Interviewer: The target is a PAS domain-containing protein from Alphaproteobacteria: MMHAHARTLVSYWDSRRRSDAVPARADIAAADLRDLLGNLFMLQRHDSSHHVFRLAGTKLCDLHQRELREQNFLSFWRGYDREHMKLLLESVLANAAPGRGYATAETICGDKIDIEMVFTPLASTAGSVDRILGLYQPLQSAGRFRNRPIIRHDLTRILPPVAKQWTIPATPPPGLPDAANDR

The starting minibinder is: MSEELKKKKKEIAIELSMKMWSEKNKIYKKFDASDKADNKKIYKAEEELFEKFKKELKEKYKELEE

Backbone model:
Amino acid sequence: MMHAHARTLVSYWDSRRRSDAVPARADIAAADLRDLLGNLFMLQRHDSSHHVFRLAGTKLCDLHQRELREQNFLSFWRGYDREHMKLLLESVLANAAPGRGYATAETICGDKIDIEMVFTPLASTAGSVDRILGLYQPLQSAGRFRNRPIIRHDLTRILPPVAKQWTIPATPPPGLPDAANDR
Amino acid sequence: MSEELKKKKKEIAIELSMKMWSEKNKIYKKFDASDKADNKKIYKAEEELFEKFKKELKEKYKELEE
Repeated sequence: MMHAHARTLVSYWDSRRRSDAVPARADIAAADLRDLLGNLFMLQRHDSSHHVFRLAGTKLCDLHQRELREQNFLSFWRGYDREHMKLLLESVLANAAPGRGYATAETICGDKIDIEMVFTPLASTAGSVDRILGLYQPLQSAGRFRNRPIIRHDLTRILPPVAKQWTIPATPPPGLPDAANDR
Repeated sequence: MSEELKKKKKEIAIELSMKMWSEKNKIYKKFDASDKADNKKIYKAEEELFEKFKKELKEKYKELEE
């Protein structure tokens, strides 16, 4: 079941489309997403392996206790999860439609927090679909973990754009290993 | 727990997490995650790294509480 913030972002993104084209960044008003802002982030695609943070919400930064701007989002993911996340992000951009993901985040102290993610594509001024407005939503209260930074994520499910929902498969997509049950 | 102890624990956790992120990046510069043999090396190296820093954090917390 989607968190309210995830439903809000998806519905908002869809409401901002122009003639079924993806919204541009200028079509997104921060005031309309006020309750989500701390958990939002913005990625810019440089190539298939580099989706860098241009913006990161304060709650997202607090959970990691590090500067995220200009860092590669794929650095959150390890091993085969990195490849699965890369394919998800590239699918979101190529299909110009939102995707979702689920992960378990782990702090340096071993605490685990379930995370729901949403990835909505945006167009640049030049019209290319190379931005992602994303949500990083803890599913449990995260306040108790502010002094214990998150240091890794284990991907548990991806929901590609306009495709049927699937968990991390036992037989990964071509070129990807099975990562869902390695742990 | 005193405010000073909480602050010291936070500082240590942040320091060690930043070191761990740096070491993780070095692993991915050496190895290709899409290569089967390299992926096995990545998982091993990351698990060793994660356990190293979790252990170091526990040791430093014990030192502060004593």

Where do they meet?

Designer: Two binder helices cover a site where the target's hydrophobic F76, I108 and I151 lie among its arginines R66, R78, R82 and R152. All structures and outcomes here are computed predictions about that interface, not measurements.

Interviewer: What does the first round's swap, K36->Y in the binder's loop, do?

Designer: Predicted affinity is essentially unchanged. Tyrosine rests against target Y80, which lysine only grazes, but the starting design remains the current lead.

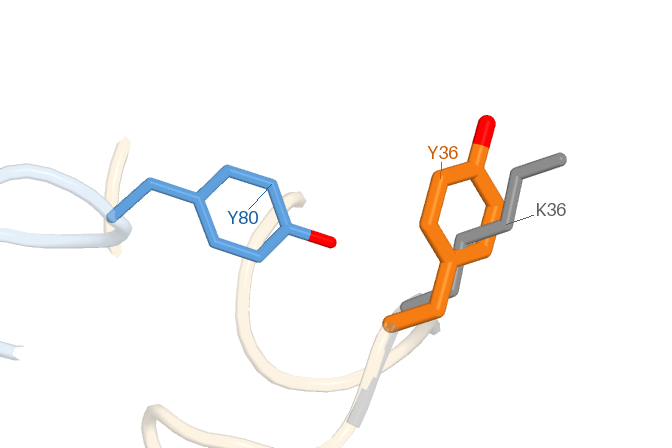
K36->Y beside target Y80, with the old side chain gray, the new one orange and target residues blue. These views use one predicted model apiece and draw its polar contacts as dashes; only those that persist from model to model count as bonds in the text.

Interviewer: And M20->G with N25->S, in the first helix?

Designer: Predicted affinity holds steady, so neither is kept. Methionine's packing on target I151 and asparagine's glancing contact with target S75 disappear, suggesting both are dispensable.

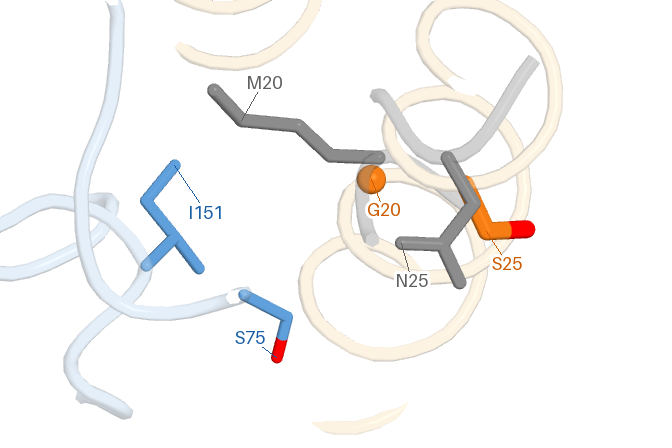
M20->G and N25->S with target S75 and I151.

Interviewer: What about E46->R with K54->L, in the second helix?

Designer: The pair is expected to reduce affinity sharply. Originally, E46 lies against target R78 and K54 forms a salt bridge with target E106. The variant has no reliable placement, so spoiled charge matching is only an inference.

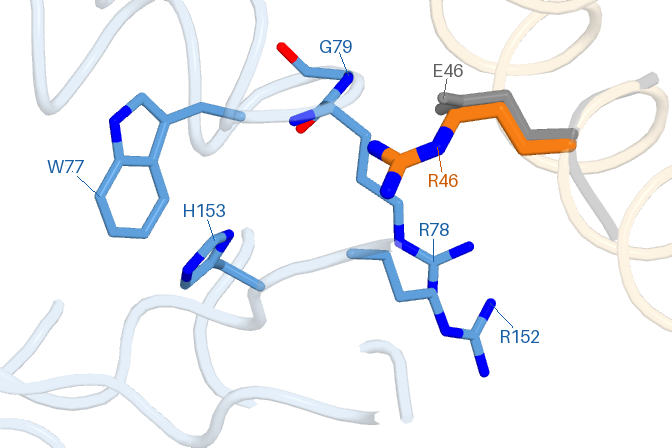
E46->R laid onto the earlier pose, near target R78 and R152.

Interviewer: Suppose E46->R comes with the loop swap S34->T?

Designer: Predicted affinity drops steeply, again without a trustworthy pose. S34 only brushes target E83. Suspicion falls on the shared swap, which puts positive charge beside target R78, though neither round isolates it.

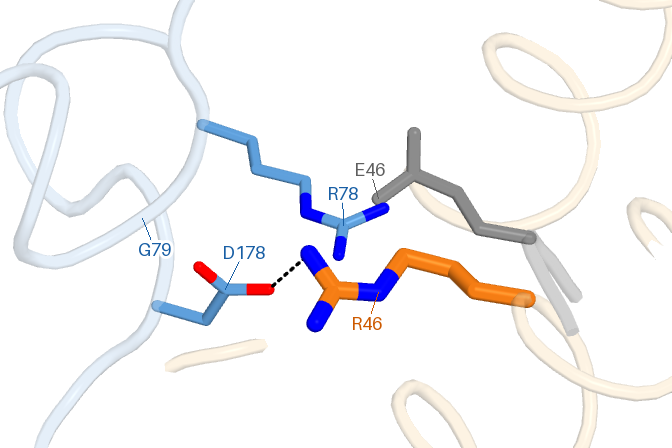
E46->R with target R78, G79 and D178.

Interviewer: And S17->A, in the first helix?

Designer: It is a comparable predicted binder, and isn't kept. Both small side chains fit against target P149, so the hydroxyl seems unnecessary.

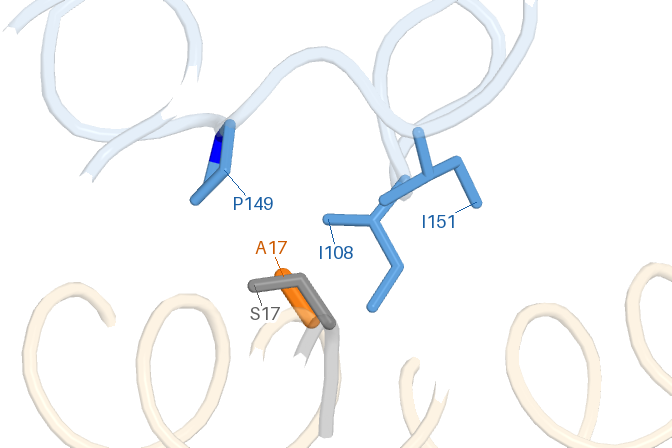
S17->A with target I108, P149 and I151.

Interviewer: How about K10->D with A37->K?

Designer: Predicted affinity increases, making this the current lead. On the first helix, aspartate keeps lysine's packing against target N147 and adds a hydrogen bond to it, while binder W21 gains one to the target's I150 backbone. Loop position 37 makes no lasting contact either way, but the swaps' contributions can't be separated.

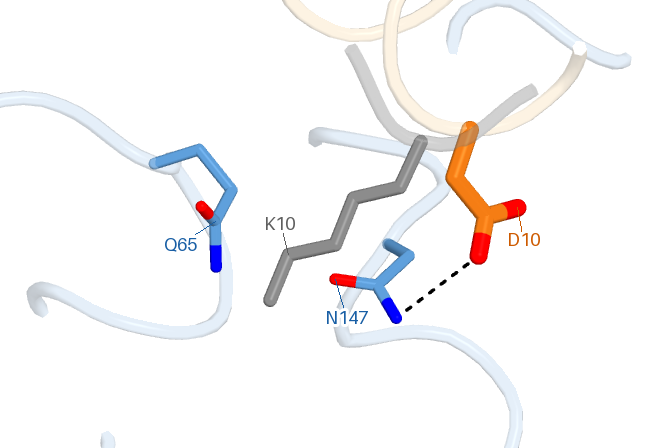
K10->D with target Q65 and N147.

Interviewer: What does Y28->Q do in the first helix?

Designer: It is expected to enhance affinity, and is carried forward. Glutamine stays against target R82 but gives up tyrosine's hydrogen bond to the target's G79 backbone. Binder Y43 and F50 now meet target R78, with F50 leaving target E106. Perhaps the slimmer side chain lets its neighbors settle around R78.

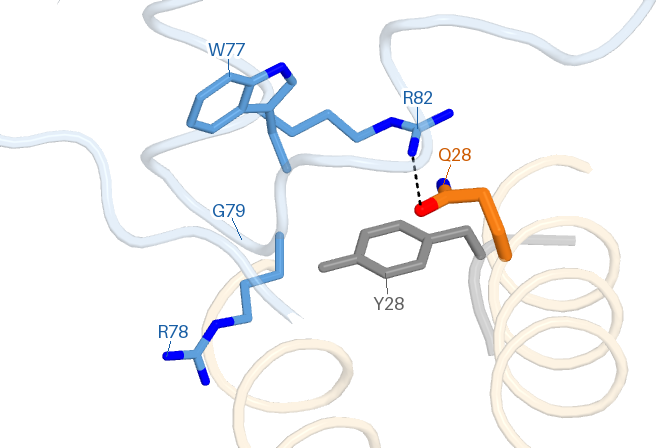
Y28->Q with target W77, R78, G79 and R82.

Interviewer: And M20->L?

Designer: Predicted affinity stays about level, and the current lead stands. Leucine covers target I151 as methionine does, although binder W21 loses its backbone hydrogen bond to target I150.

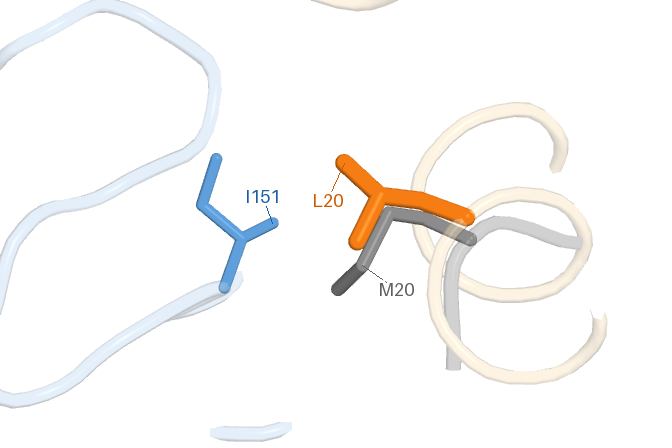
M20->L with target I151.

Interviewer: What about D10->H with W21->S, both in the first helix?

Designer: They are predicted to destabilize the complex greatly. Histidine leaves target N147 for F145. Tryptophan's broad ring spans target R66, F76 and I151, whereas serine offers just a hydrogen bond to R66. The binder shifts and loses its K54 salt bridge. Losing the ring is a plausible cause, though the swaps come together.

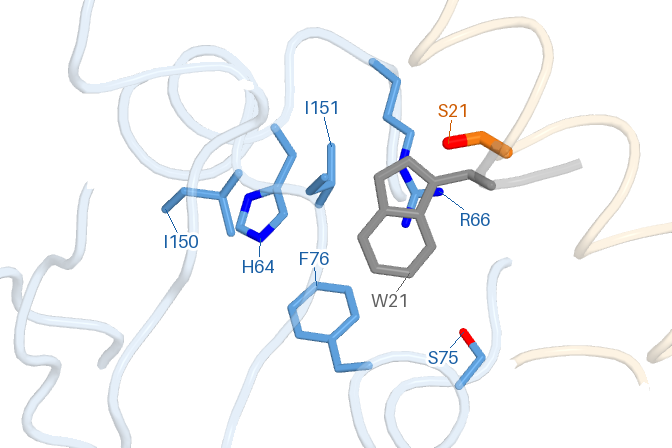
W21->S with target R66, F76, I150 and I151.

Interviewer: And L16->N with S17->D, on that same helix?

Designer: This is a far poorer predicted binder, with no dependable pose. In the current lead, L16 skims target I108 and S17 sits against target P149. Polar or charged replacements may be costly to bury against those nonpolar residues.

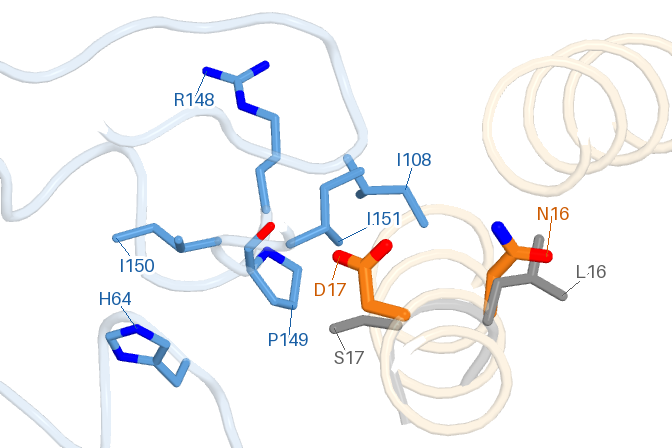
S17->D and L16->N laid onto the earlier pose, near target I108, P149 and I151.

Interviewer: How does N25->A with K54->R fare?

Designer: Predicted affinity decreases. Alanine drops faint contacts with target R66, Q71 and S75, and binder N39 leaves target Y80. Yet arginine keeps the salt bridge to target E106 and adds packing and a backbone hydrogen bond at target I108. The contacts don't readily explain the decline.

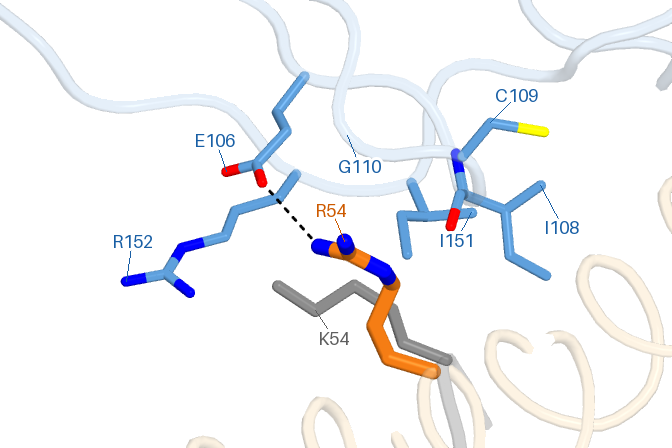
K54->R with target E106, I108 and R152.

Interviewer: And K24->F, in the first helix?

Designer: It is expected to reduce affinity severely. Lysine donates a hydrogen bond to the target's S75 backbone, which phenylalanine's ring cannot do. The binder adopts a different pose, with F24 against target L55. That bond may help position the helix, despite the like charge of target R82 nearby.

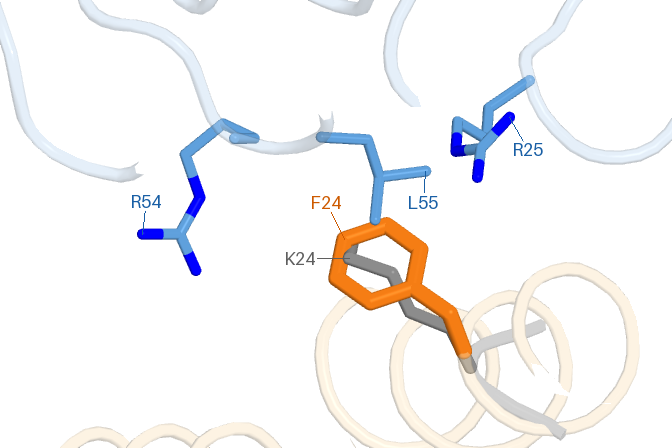
K24->F near target R25, R54 and L55, with the old binder laid onto the new pose.

Interviewer: What about E47->R, in the second helix?

Designer: Predicted affinity falls a long way. Glutamate's salt bridges to target R78 and R152 vanish, and arginine merely grazes target D182. Those target arginines probably repel the reversed charge.

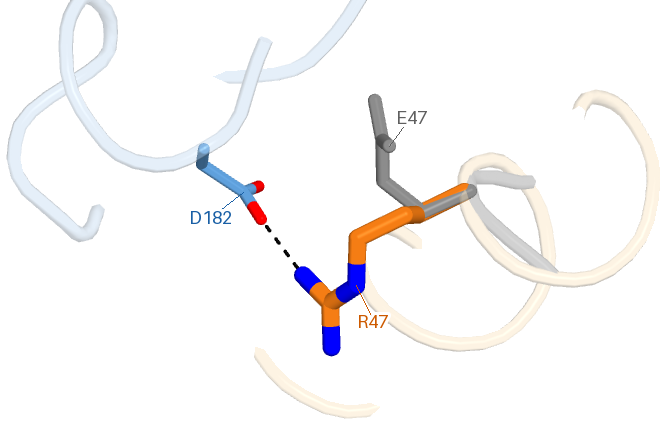
E47->R near target D182, with the old binder laid onto the new pose.

Interviewer: And E46->A with Y61->R, also in the second helix?

Designer: They are predicted to destabilize the complex markedly, leaving its arrangement uncertain. Beforehand, Y61 hardly reaches target C109, while E46 lies against target R78. Every variant replacing E46 suffers, suggesting the glutamate itself matters, although each carries a second swap.

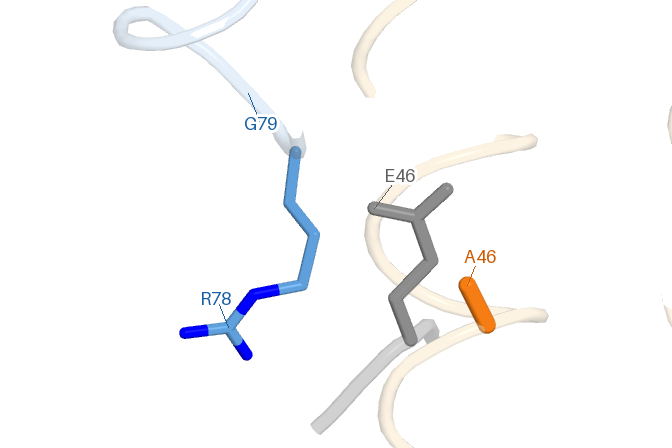
E46->A with target R78 and G79.

Interviewer: How about E47->D with F53->W, on the same helix?

Designer: This is a better predicted binder and becomes the current lead. The shorter acid keeps the salt bridge to target R78 but not R152, and either ring at 53 only brushes target I108. Nearby, binder Q28, F31 and Y43 gain packing on target S75, R82 and Y80, respectively, while some other contacts lapse. That rearrangement may help, but neither swap can take sole credit.

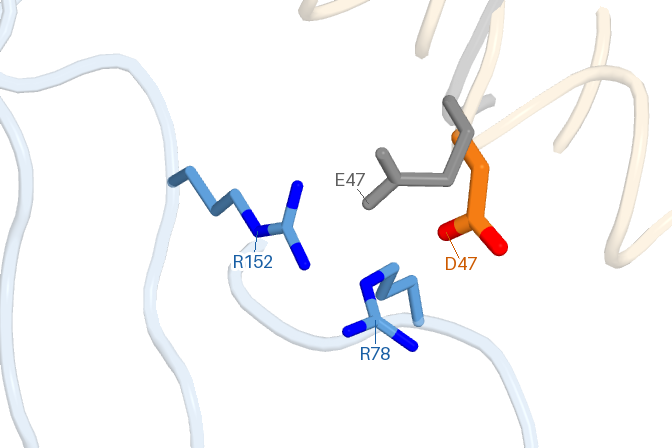
E47->D with target R78 and R152.

Interviewer: And W21->H with K36->Y?

Designer: Predicted affinity decreases greatly. Histidine still reaches target R66 and I151, but loses target F76 and the bond to the I150 backbone. Tyrosine just skims target S49, where lysine has no steady partner. The smaller ring at 21 may fill the site poorly, but either swap could be responsible.

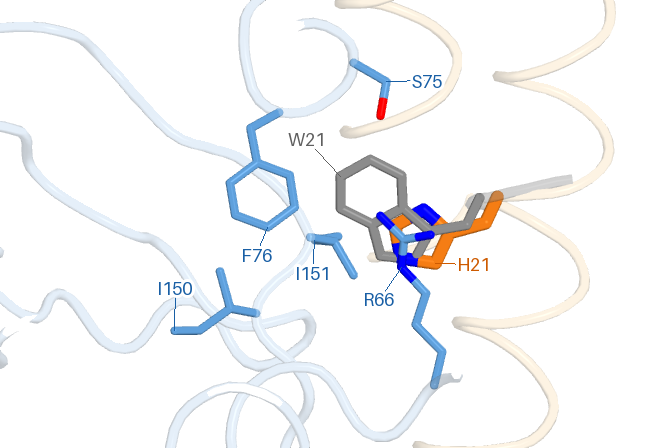
W21->H with target R66, F76, I150 and I151.

Interviewer: What about Q28->R with F31->Q, in the first helix?

Designer: Together they are expected to reduce affinity substantially. Position 28 trades a hydrogen bond with target R82 for a like charge beside it, and position 31 largely loses its packing there. Repulsion and lost aromatic cover could both contribute.

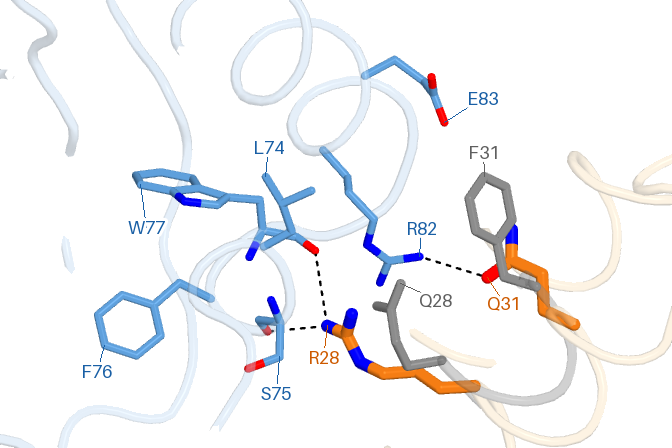
Q28->R and F31->Q with target S75, W77 and R82.

Interviewer: And K36->Y alone, on the current lead?

Designer: It now gives a much poorer predicted binder. Lysine makes no lasting contact, and tyrosine scarcely reaches target Y80. Binder D47 gains a salt bridge to target R152, but binder K24 loses its bond to the target's W77 backbone, and binder Q28 and F31 lose packing. A once neutral swap can thus be costly in another background, and it could account for the drop seen alongside W21->H.

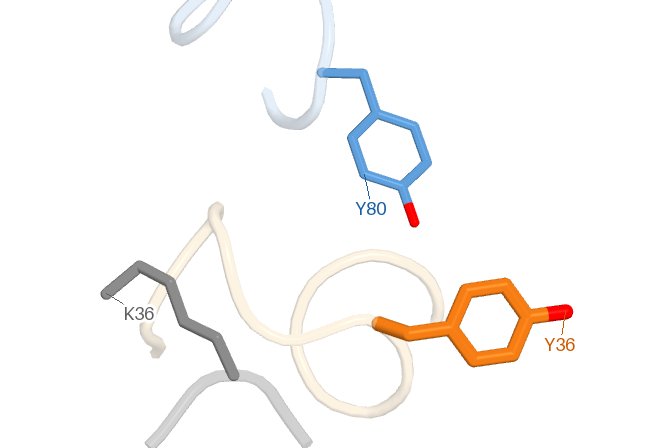
K36->Y near target Y80, with the old binder laid onto the new pose.

Interviewer: Which design is best overall?

Designer: The one carrying K10->D, Y28->Q, A37->K, E47->D and F53->W, a far better predicted binder than the start, with a confidently modelled interface: MSEELKKKKDEIAIELSMKMWSEKNKIQKKFDASDKKDNKKIYKAEDELFEKWKKELKEKYKELEE

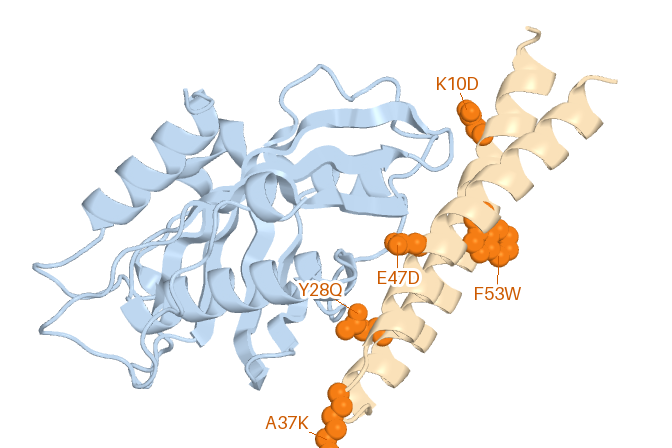
The final complex, with the target pale blue, the binder pale orange and side chains that differ from the start as orange spheres.

Interviewer: So what does this target want from a binder?

Designer: The predictions favor acids at binder positions 46 and 47, facing target R78 and R82. Along the first helix, they favor tryptophan at 21 across target R66, F76 and I151, lysine at 24 for bonding to the target backbone, and neutral glutamine at 28 with phenylalanine at 31 beside target R82. Aspartate at 10 pairs with target N147 and lysine at 54 with target E106, though evidence for these, as for 21, 31 and 46, comes from paired swaps. Binder Y43, F50 and L57 supply packing but are never varied. Position 20 is tolerant, and 17 accepts serine or alanine.

The predictions argue against adding arginines opposite the target's arginines, phenylalanine at 24, tyrosine at 36 in the final background and, less certainly, shrinking W21 or placing a charge against target P149.